# Mutating an antibody Fv against barwin

Barwin is a small protein from barley (Hordeum vulgare). The site in question consists mostly of helices and loops, mixing aromatic and polar residues.

Target sequence: QQANDVRATYHYYRPAQNNWDLGAPAVSAYCATWDASKPLSWRSKYGWTAFCGPAGPRGQAACGKCLRVTNPATGAQITARIVDQCANGGLDLDWDTVFTKIDTNGIGYQQGHLNVNYQFVDCRD

Starting Fv: VH: QVQLVQSGAEVKKPGASVKVSCKASGYDFTDSLIHWVRQAPGQGLEWMGYIYIYTRFIKYNEKFKGKATMTSDTSASTAYMELSSLRSDDTAVYYCARMIFNEERTSHYWGQGTTVTVSS VL: DIVMTQSPSTLSASVGDRVTITCKASQSISKKLAWYQQKPGKAPKLLISDATTLQSGVPSRFSGSGSGTEFTLTISSLQPDDFATYFCQQTDKFPYTFGQGTKLEIK

Computed backbone of the complex, before any changes:
């Protein structure tokens, strides 16, 4: 599954500062219910994102899945793991581990979001 | 709280250079992008460019390429703009600004401005 | 460069008046326009982003409208604190140009 021209906002999960703990009070990720006990190597393998569509599984079924996220304006790409829900109709990318990696020129930062393409991909766990 | 504090006023002769500083506090400096804007006496605002601190990417308004040099020092949480080969028409107030146009997060903060006067 | 043209350049009005300032872009900038207020000796203050989004702490008498090439800032009932110079800025394409300004003066 994939979608193009999707709104991607950013969120400060601070995964490294929170020891990649999905259940940390400052994180409180939706997927923590099912994935907080995963080993550190799984939790830290990819940067984090919240997912709310428009194409793909919903709720728990989306947790732990991986997305290839592309900024079509620059061609920058990164793989991210779904750890949370959102309400913006697209993605809410972790700042440190995802958003800044594809917003290399700062346009997304200034606008408060990017328009991205995404594709579900094998996490290779 | 977020603050941008600029260096003090400068008086320079033509041909000299000047380096204006913009010290940030109240947020993680590396998570930011600093714009520079000038305002000549009695005139409107001119966008000069920005430096994206995290990536060190710099975008100059073409009008100021070769005139302005933007840099940063993350250990000091400070952005800099250097103006070279000063002329009298470089006399202006120079502002640094952190600008985000996010519906959910409003974060526009301006420095107080630095007056640079170039006179013989 | 996208040229931003404001009108009027100077506007005289009284407390309680409704005023409108316009900003025209030389090409479409969709909704990527900001409005600023500037008082003498002070840095500009953001009032409105994305053409219509009122900033936190800005009184509700300020509003913005428009899309594409034509934008307006409206102050529904002027207060003494509103006498200032107003600028628009487009943030769609480099360089991020400002309009020349509108000075709002007391009549």
């Amino acid at each position: 599954q994939q979608a193009n021209d999707v709104r991607a906002t950013y969120h400060y999960y601070r995964p490294a500062q929170n020891n990649w703990d999905l259940g940390a009070p400052a994180v409180s990720a939706y997927c923590a219910t099912w994935d907080a006990s995963k080993p550190l190597s799984w939790r830290s393998k990819y940067g984090w994102t919240a997912f709310c569509g428009p194409a793909g599984p919903r709720g728990q079924a989306a947790c732990g899945k991986c997305l290839r996220v592309t900024n079509p304006a620059t061609g920058a790409q990164i793989t991210a793991r779904i750890v949370d829900q959102c309400a913006n109709g697209g993605l809410d990318l972790d700042w440190d581990t995802v958003f800044t990696k594809i917003d290399t020129n700062g346009i997304g930062y200034q606008q408060g979001h990017l328009n991205v393409n995404y594709q579900f991909v094998d996490c290779r766990d | 709280q977020v603050q941008l504090v600029q260096s003090g006023a400068e008086v320079k002769k033509p041909g000299a250079s000047v380096k204006v500083s913009c010290k940030a506090s109240g947020y993680d400096f590396t998570d930011s992008l600093i714009h520079w804007v000038r305002q000549a006496p009695g005139q409107g605002l001119e966008w000069m460019g920005y430096i994206y601190i995290y990536t060190r990417f710099i975008k100059y308004n073409e009008k100021f390429k070769g005139k302005a040099t933007m840099t940063s020092d993350t250990s000091a949480s400070t952005a800099y703009m250097e103006l070279s080969s000063l002329r009298s028409d470089d006399t202006a107030v120079y502002y640094c600004a952190r600008m985000i146009f996010n519906e959910e997060r409003t974060s526009h903060y301006w420095g107080q401005g630095t007056t640079v006067t170039v006179s013989s | 460069d996208i040229v931003m043209t404001q009108s009027p350049s100077t506007l005289s009005a009284s407390v309680g008046d409704r005023v409108t300032i316009t900003c025209k872009a030389s090409q479409s900038i969709s909704k990527k326009l900001a409005w600023y207020q500037q008082k003498p000796g002070k840095a500009p203050k953001l009032l409105i982003s994305d053409a219509t989004t009122l900033q936190s702490g800005v009184p509700s008498r300020f509003s913005g409208s428009g899309s594409g090439t034509e934008f307006t800032l409206t102050i529904s009932s002027l207060q003494p604190d509103d006498f200032a110079t107003y600028f628009c800025q487009q943030t769609d394409k480099f360089p991020y140009t400002f309009g020349q300004g509108t000075k709002l003066e007391i009549k």

Numbering is sequential along each chain. The site spans target Y10, Y12 and R14, the helical residues W95, D96, F99 and T100, and much of the stretch from D103 to G112. All structures and binding effects here come from a prediction model, not from laboratory measurements.

## Trial 1

Heavy-chain I100V + F101R scores about level with the start and is not kept. The arginine lies against target Y10, Y109 and G112 and hydrogen-bonds to the Q111 backbone, while the shorter valine nearly loses target Y109. These gains and losses may cancel.

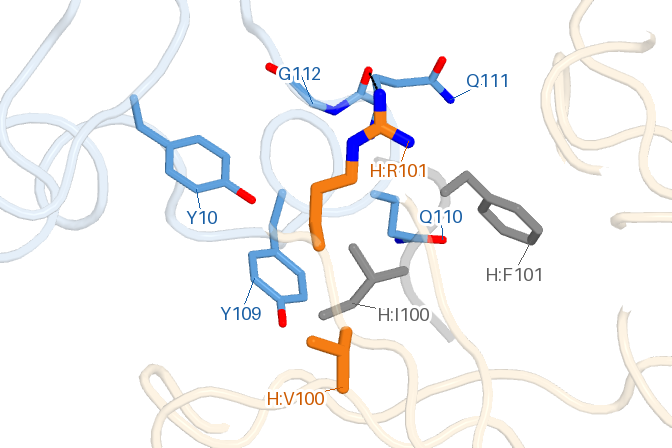
Heavy-chain I100V + F101R near target Y10, Y109 and Q111, with old side chains overlaid in gray, new ones in orange and the target in blue. Each close-up shows one of several predicted models, with close polar atoms joined by dashes; a bond that most other predictions lack is treated as absent in the text.

## Trial 2

Heavy-chain D28Q + M99T is predicted to improve binding greatly and becomes the best design so far. In CDR-H1, the aspartate only grazes target R14, and the glutamine only grazes R14 and Q17. In CDR-H3, threonine gives up methionine's faint contact with target Q110.

Elsewhere, heavy-chain Y52 gains packing and a hydrogen bond with target D103. The direct contacts explain little, so the benefit may come from altered charge or loop positioning, and neither mutation can take sole credit.

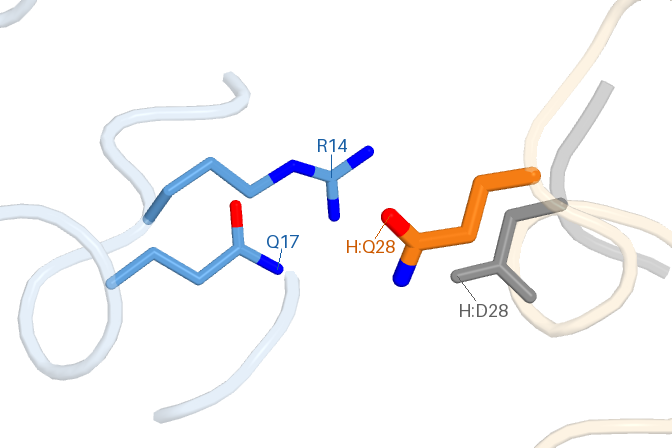
Heavy-chain D28Q beside target R14 and Q17.

## Trial 3

Heavy-chain I100V + F101R + N102H comes out ahead in the prediction and is carried forward. Where the phenylalanine only brushes target Q110, the arginine hydrogen-bonds to its backbone, rests against target Q111 and G112, and bonds to Y10 through its own backbone. The asparagine's contacts with target Q110 and Q111 give way to a histidine that meets Y10 and Y12 and bonds to the Y10 backbone. Valine again loosens contact with target Y109.

CDR-H3 now bridges two parts of the site, and a flat histidine ring plausibly suits the tyrosines. The background has changed since trial 1, however, so this does not isolate N102H.

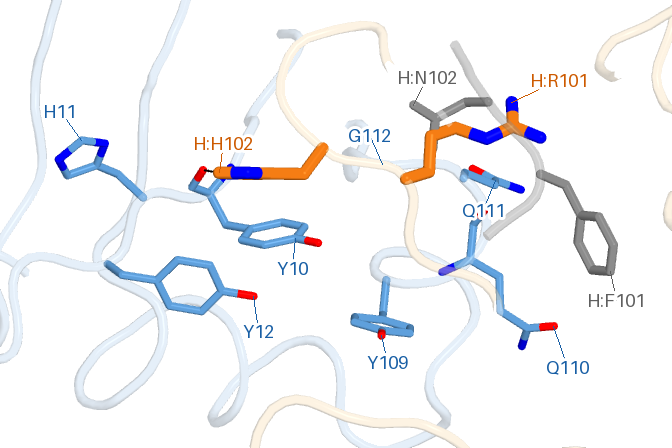
Heavy-chain F101R + N102H overlaid near target Y10, Y12, Q110 and Q111.

## Trial 4

Heavy-chain R101H is predicted to be tolerated, without a gain, so arginine stays. Histidine preserves the hydrogen bonds to target Y10 and the Q110 backbone, while its packing moves from Q111 and G112 to Q110. A long, positively charged side chain therefore seems optional here.

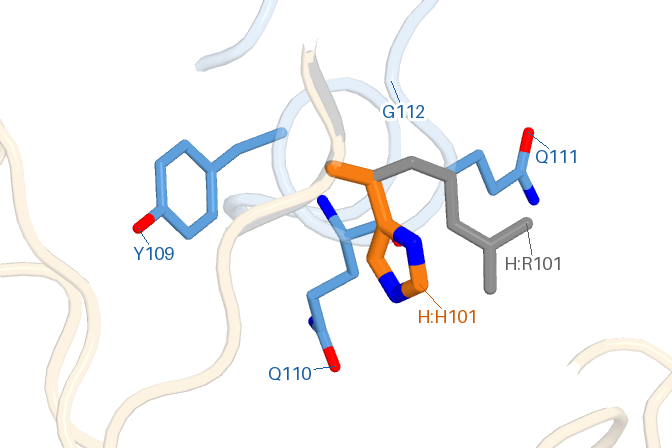
Heavy-chain R101H beside target Y109 through G112.

## Trial 5

Heavy-chain D31Q + T55K scores far below the best design so far. Glutamine removes the charge behind the salt bridge to target R14, and a long lysine replaces the compact threonine that touches target T104 and bonds to its backbone. Either could hurt, but the mutant cannot be placed reliably, so its contacts are unknown.

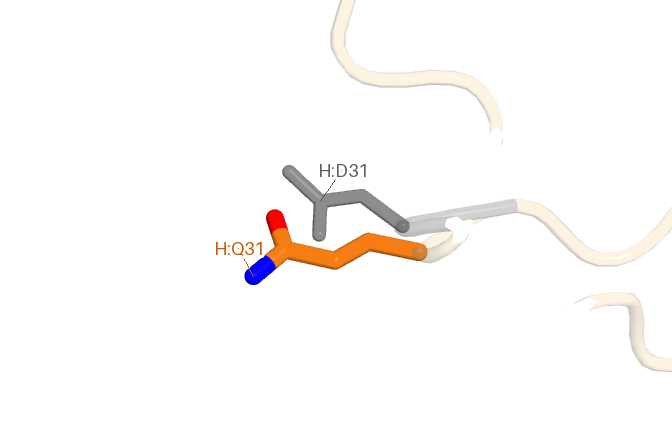
Heavy-chain D31Q in an overlay, with no target residue near enough to draw.

## Trial 6

Heavy-chain E104Y + light-chain K32Y is predicted to be very damaging. The glutamate's salt bridge to target R7 disappears, and its replacement finds no stable partner. The light-chain tyrosine, like the lysine, only skims target Q111. Light-chain Y96 also loses its hydrogen bond to target Q110, so the cost cannot be pinned on the salt bridge.

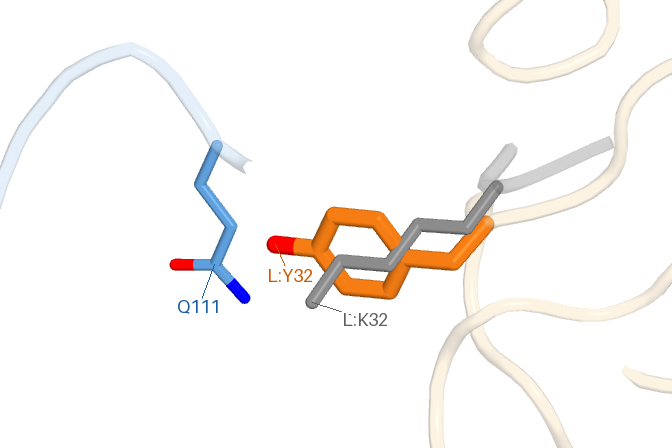
Light-chain K32Y next to target Q111.

## Trial 7

With heavy-chain D31T + F57Y, the design falls far behind in the prediction. Threonine keeps a backbone hydrogen bond to target Y109, but lacks the aspartate's salt bridge to R14, hydrogen bond to W95 and packing against Y12. The new tyrosine contacts target T104 as well as N105. Losing the carboxylate is the likelier problem, consistent with trial 5, though neither trial isolates it.

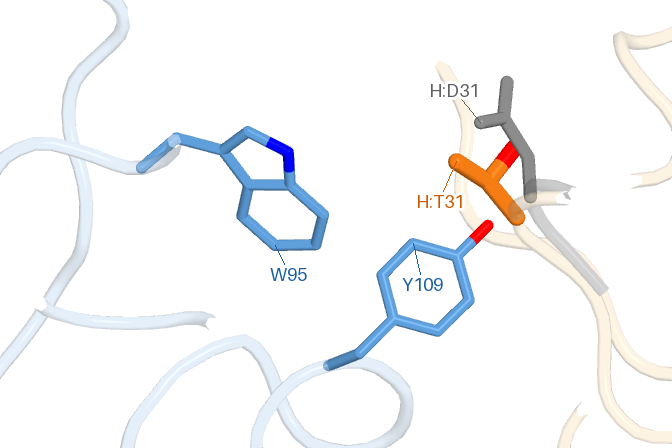
Heavy-chain D31T overlaid near target W95 and Y109.

## Trial 8

Heavy-chain Q28D + R101F, which restores starting residues, is predicted to impair binding severely. Phenylalanine retains the backbone bond to target Y10 and the packing against Q111 and G112, but its ring cannot donate a hydrogen bond to the Q110 backbone. The aspartate makes no lasting contact, and nearby heavy-chain D31 loses its interactions with target Y12, R14 and W95. Extra negative charge may be unsettling CDR-H1 near target D96.

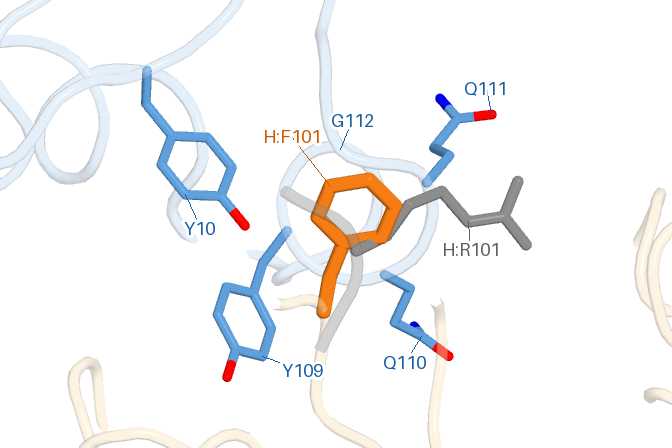
Heavy-chain R101F with target Y10 and Y109 through G112.

## Trial 9

Heavy-chain H35L + Y52H scores far below the best design so far, with no dependable docking arrangement. The original histidine only grazes target Q110. The tyrosine, by contrast, nestles among target W95, D103 through G106, and Y109, and hydrogen-bonds to D103. Shrinking that ring is the more plausible cause.

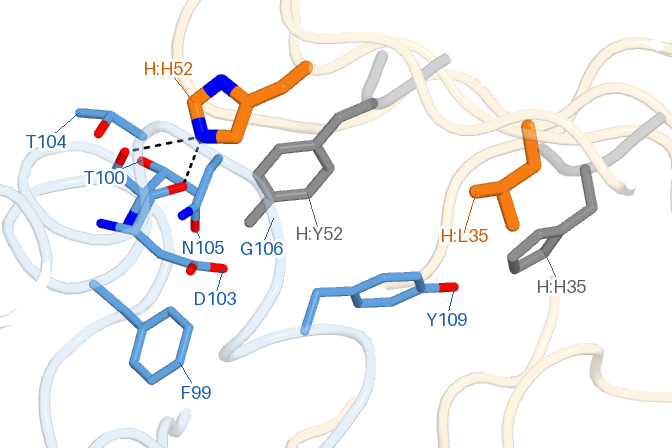
Heavy-chain H35L + Y52H with target residues including D103 through G106 and Y109.

## Trial 10

Heavy-chain Q28T + Y54P + H102I leaves predicted binding about unchanged and is not adopted. Threonine remains peripheral, near target R14. Proline keeps the tyrosine's packing against target W95 and T100 without its hydrogen bond to the D96 backbone. Isoleucine still touches target Y10, but gives up the backbone bond and the Y12 contact. Nonpolar packing may be enough at these last two positions.

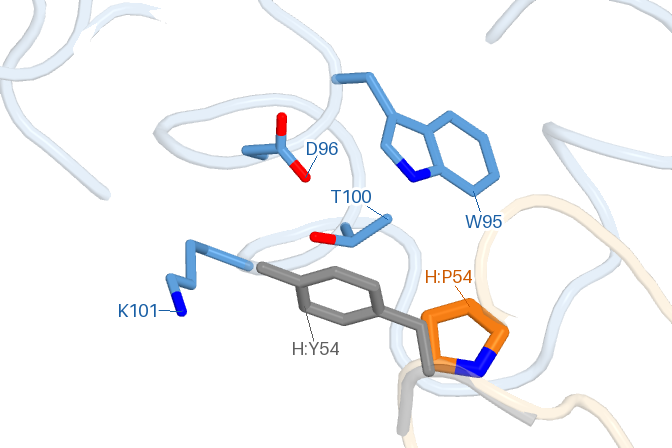
Heavy-chain Y54P beside target W95, D96, T100 and K101.

## Trial 11

The prediction puts heavy-chain Q28D + R101F + H102N far behind. Phenylalanine lies along target Q110 through G112 without the arginine's hydrogen bonds, and neither aspartate nor asparagine holds a contact, so the links to target Y10 are lost. As in trial 8, heavy-chain D31 also lets go of target Y12, R14 and W95, suggesting that both CDR-H1 and CDR-H3 suffer.

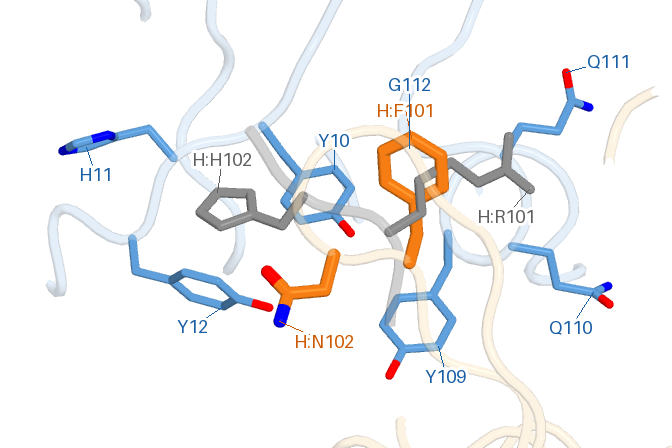
Heavy-chain R101F + H102N near target Y10, Y12, Q110 and Q111.

## Trial 12

Heavy-chain Q28T + Y54A + H102L is predicted to be highly damaging, and the modelled complex is too uncertain to read. The threonine is tolerated in trial 10, which points toward the other mutations. Alanine may offer target W95 and T100 too little surface, or leucine may fit target Y10 less well than histidine or isoleucine.

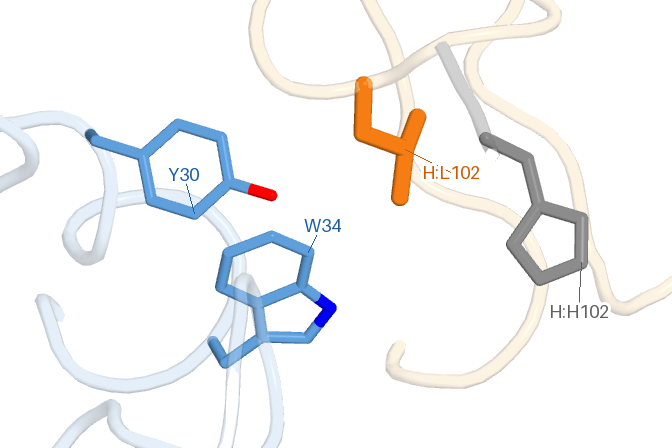
Heavy-chain H102L in an overlay with target Y30 and W34.

## Trial 13

Heavy-chain H35S + Y52D + Y54K comes out far behind, with no trustworthy predicted placement. Serine replaces a marginal contact with target Q110, while charged side chains replace the CDR-H2 rings covering target W95, T100 and the D103 loop. Burying those charges would probably be costly, on top of the lost packing.

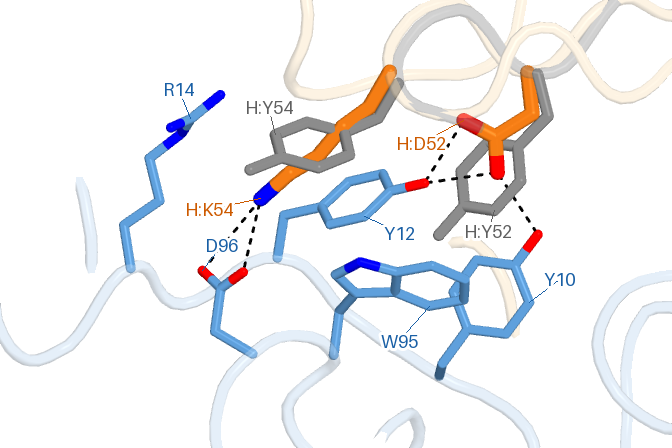
Heavy-chain Y52D + Y54K overlaid near target Y10, Y12, R14, W95 and D96.

## Trial 14

Heavy-chain Y52R alone is predicted to impair binding greatly, again leaving the pose unresolved. This time the position is isolated. Arginine is large and could in principle pair with target D103, but it apparently cannot replace a rigid aromatic ring fitted among target W95, G106 and Y109.

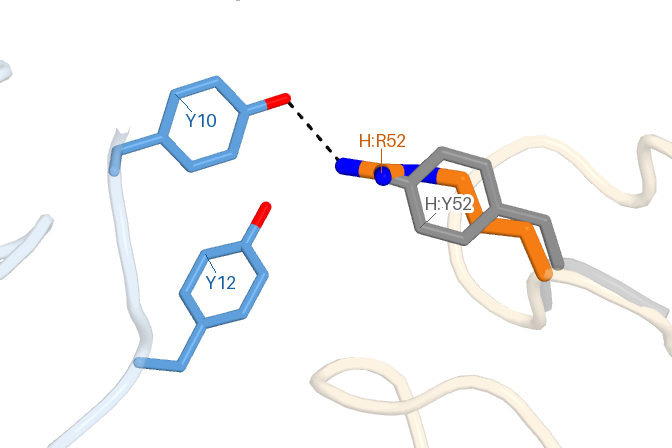
Heavy-chain Y52R overlaid near target Y10 and Y12.

## Trial 15

Heavy-chain Q28D + light-chain K32N + light-chain Y96H scores far below the best design so far. Of the replaced residues, only the tyrosine is firmly engaged, packing against target Q110 and hydrogen-bonding to it. A shorter histidine may not reach. However, there is no reliable pose to check, and heavy-chain Q28D also features in earlier losses.

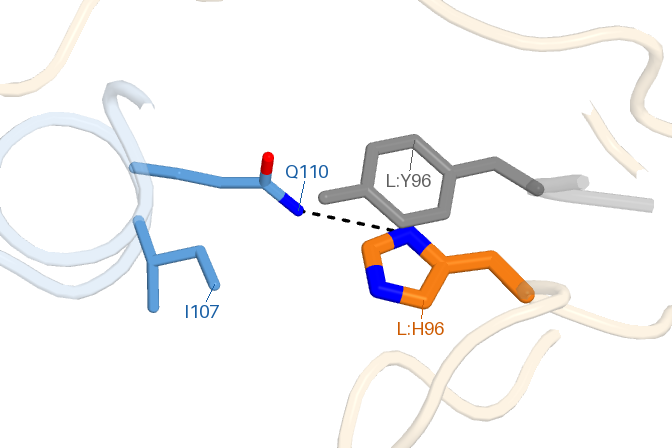
Light-chain Y96H with target I107 and Q110.

## Trial 16

Light-chain T91D is predicted to be advantageous and is kept. The threonine in CDR-L3 has no persistent target contact, and the aspartate only brushes target Q111. The gain belongs to this mutation, but the contacts do not explain it.

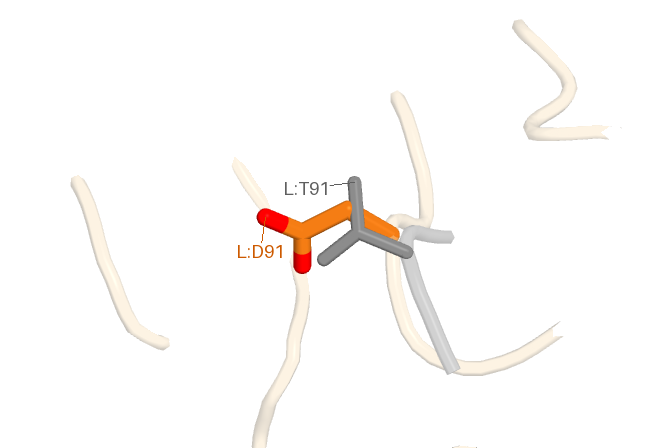
Light-chain T91D, with no target residue near enough to draw.

## Trial 17

Heavy-chain Y54P + E104G scores above the best design so far and is retained. Proline keeps packing against target W95 and T100 while dropping the tyrosine's contacts with D96. Glycine gives up the salt bridge to target R7, which suggests that this loss alone does not explain trial 6.

Proline may stiffen CDR-H2, and glycine may let CDR-H3 relax. Since proline also appears in the neutral trial 10 and neither mutation is tested alone, the credit goes to the pair.

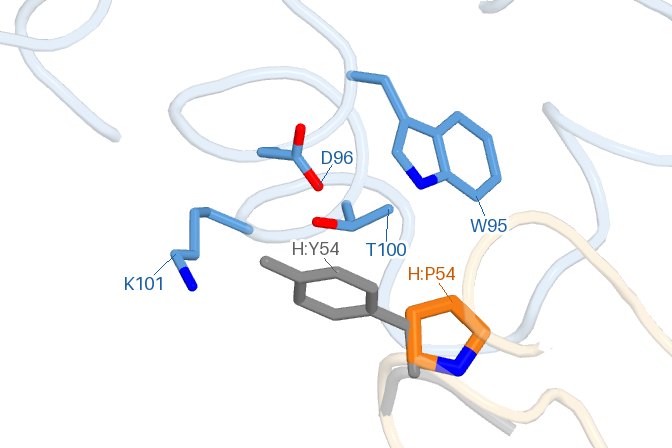
Heavy-chain Y54P near target W95, D96, T100 and K101.

## What barwin wants from a binder

The overall best design comes from trial 17 and scores far above the start, with a confidently predicted interface. It carries heavy-chain D28Q + Y54P + M99T + I100V + F101R + N102H + E104G and light-chain T91D.

Final Fv: VH: QVQLVQSGAEVKKPGASVKVSCKASGYQFTDSLIHWVRQAPGQGLEWMGYIYIPTRFIKYNEKFKGKATMTSDTSASTAYMELSSLRSDDTAVYYCARTVRHEGRTSHYWGQGTTVTVSS VL: DIVMTQSPSTLSASVGDRVTITCKASQSISKKLAWYQQKPGKAPKLLISDATTLQSGVPSRFSGSGSGTEFTLTISSLQPDDFATYFCQQDDKFPYTFGQGTKLEIK

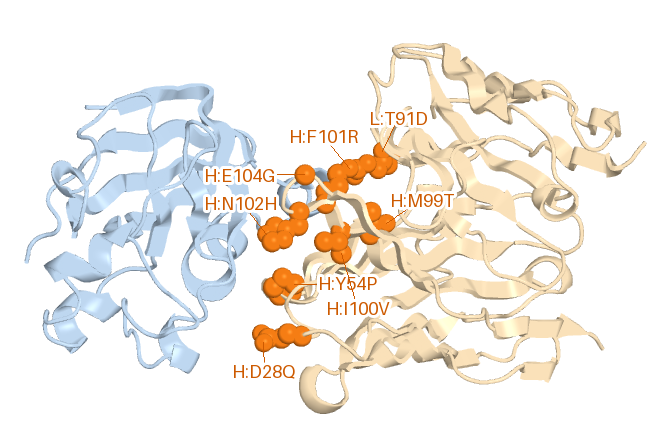
The final complex, with barwin in pale blue, the Fv in pale orange and side chains that differ from the start as orange spheres.

The predictions favor tyrosine at heavy-chain 52, set against the target's D103 to G106 loop, and aspartate at heavy-chain 31, facing target R14 and W95. The tyrosine has the more direct evidence. Around them, heavy-chain L33 and Y50 and light-chain Y96 surround target Q110, while heavy-chain T55 and F57 cover target T104 and N105.

In CDR-H3, they favor a hydrogen-bond donor, arginine or histidine, at heavy-chain 101 for the target Q110 backbone. Heavy-chain 102 should pack against target Y10, as histidine does and isoleucine can. At heavy-chain 54, proline or tyrosine supplies a surface for target W95 and T100. Aspartate is preferred at light-chain 91 for unclear reasons, and the salt bridge to target R7 appears dispensable.

The predictions argue against charged or smaller replacements for heavy-chain Y52. They also disfavor removing the heavy-chain D31 carboxylate, or restoring aspartate at heavy-chain 28 or phenylalanine at heavy-chain 101, although those warnings rest on combined mutations.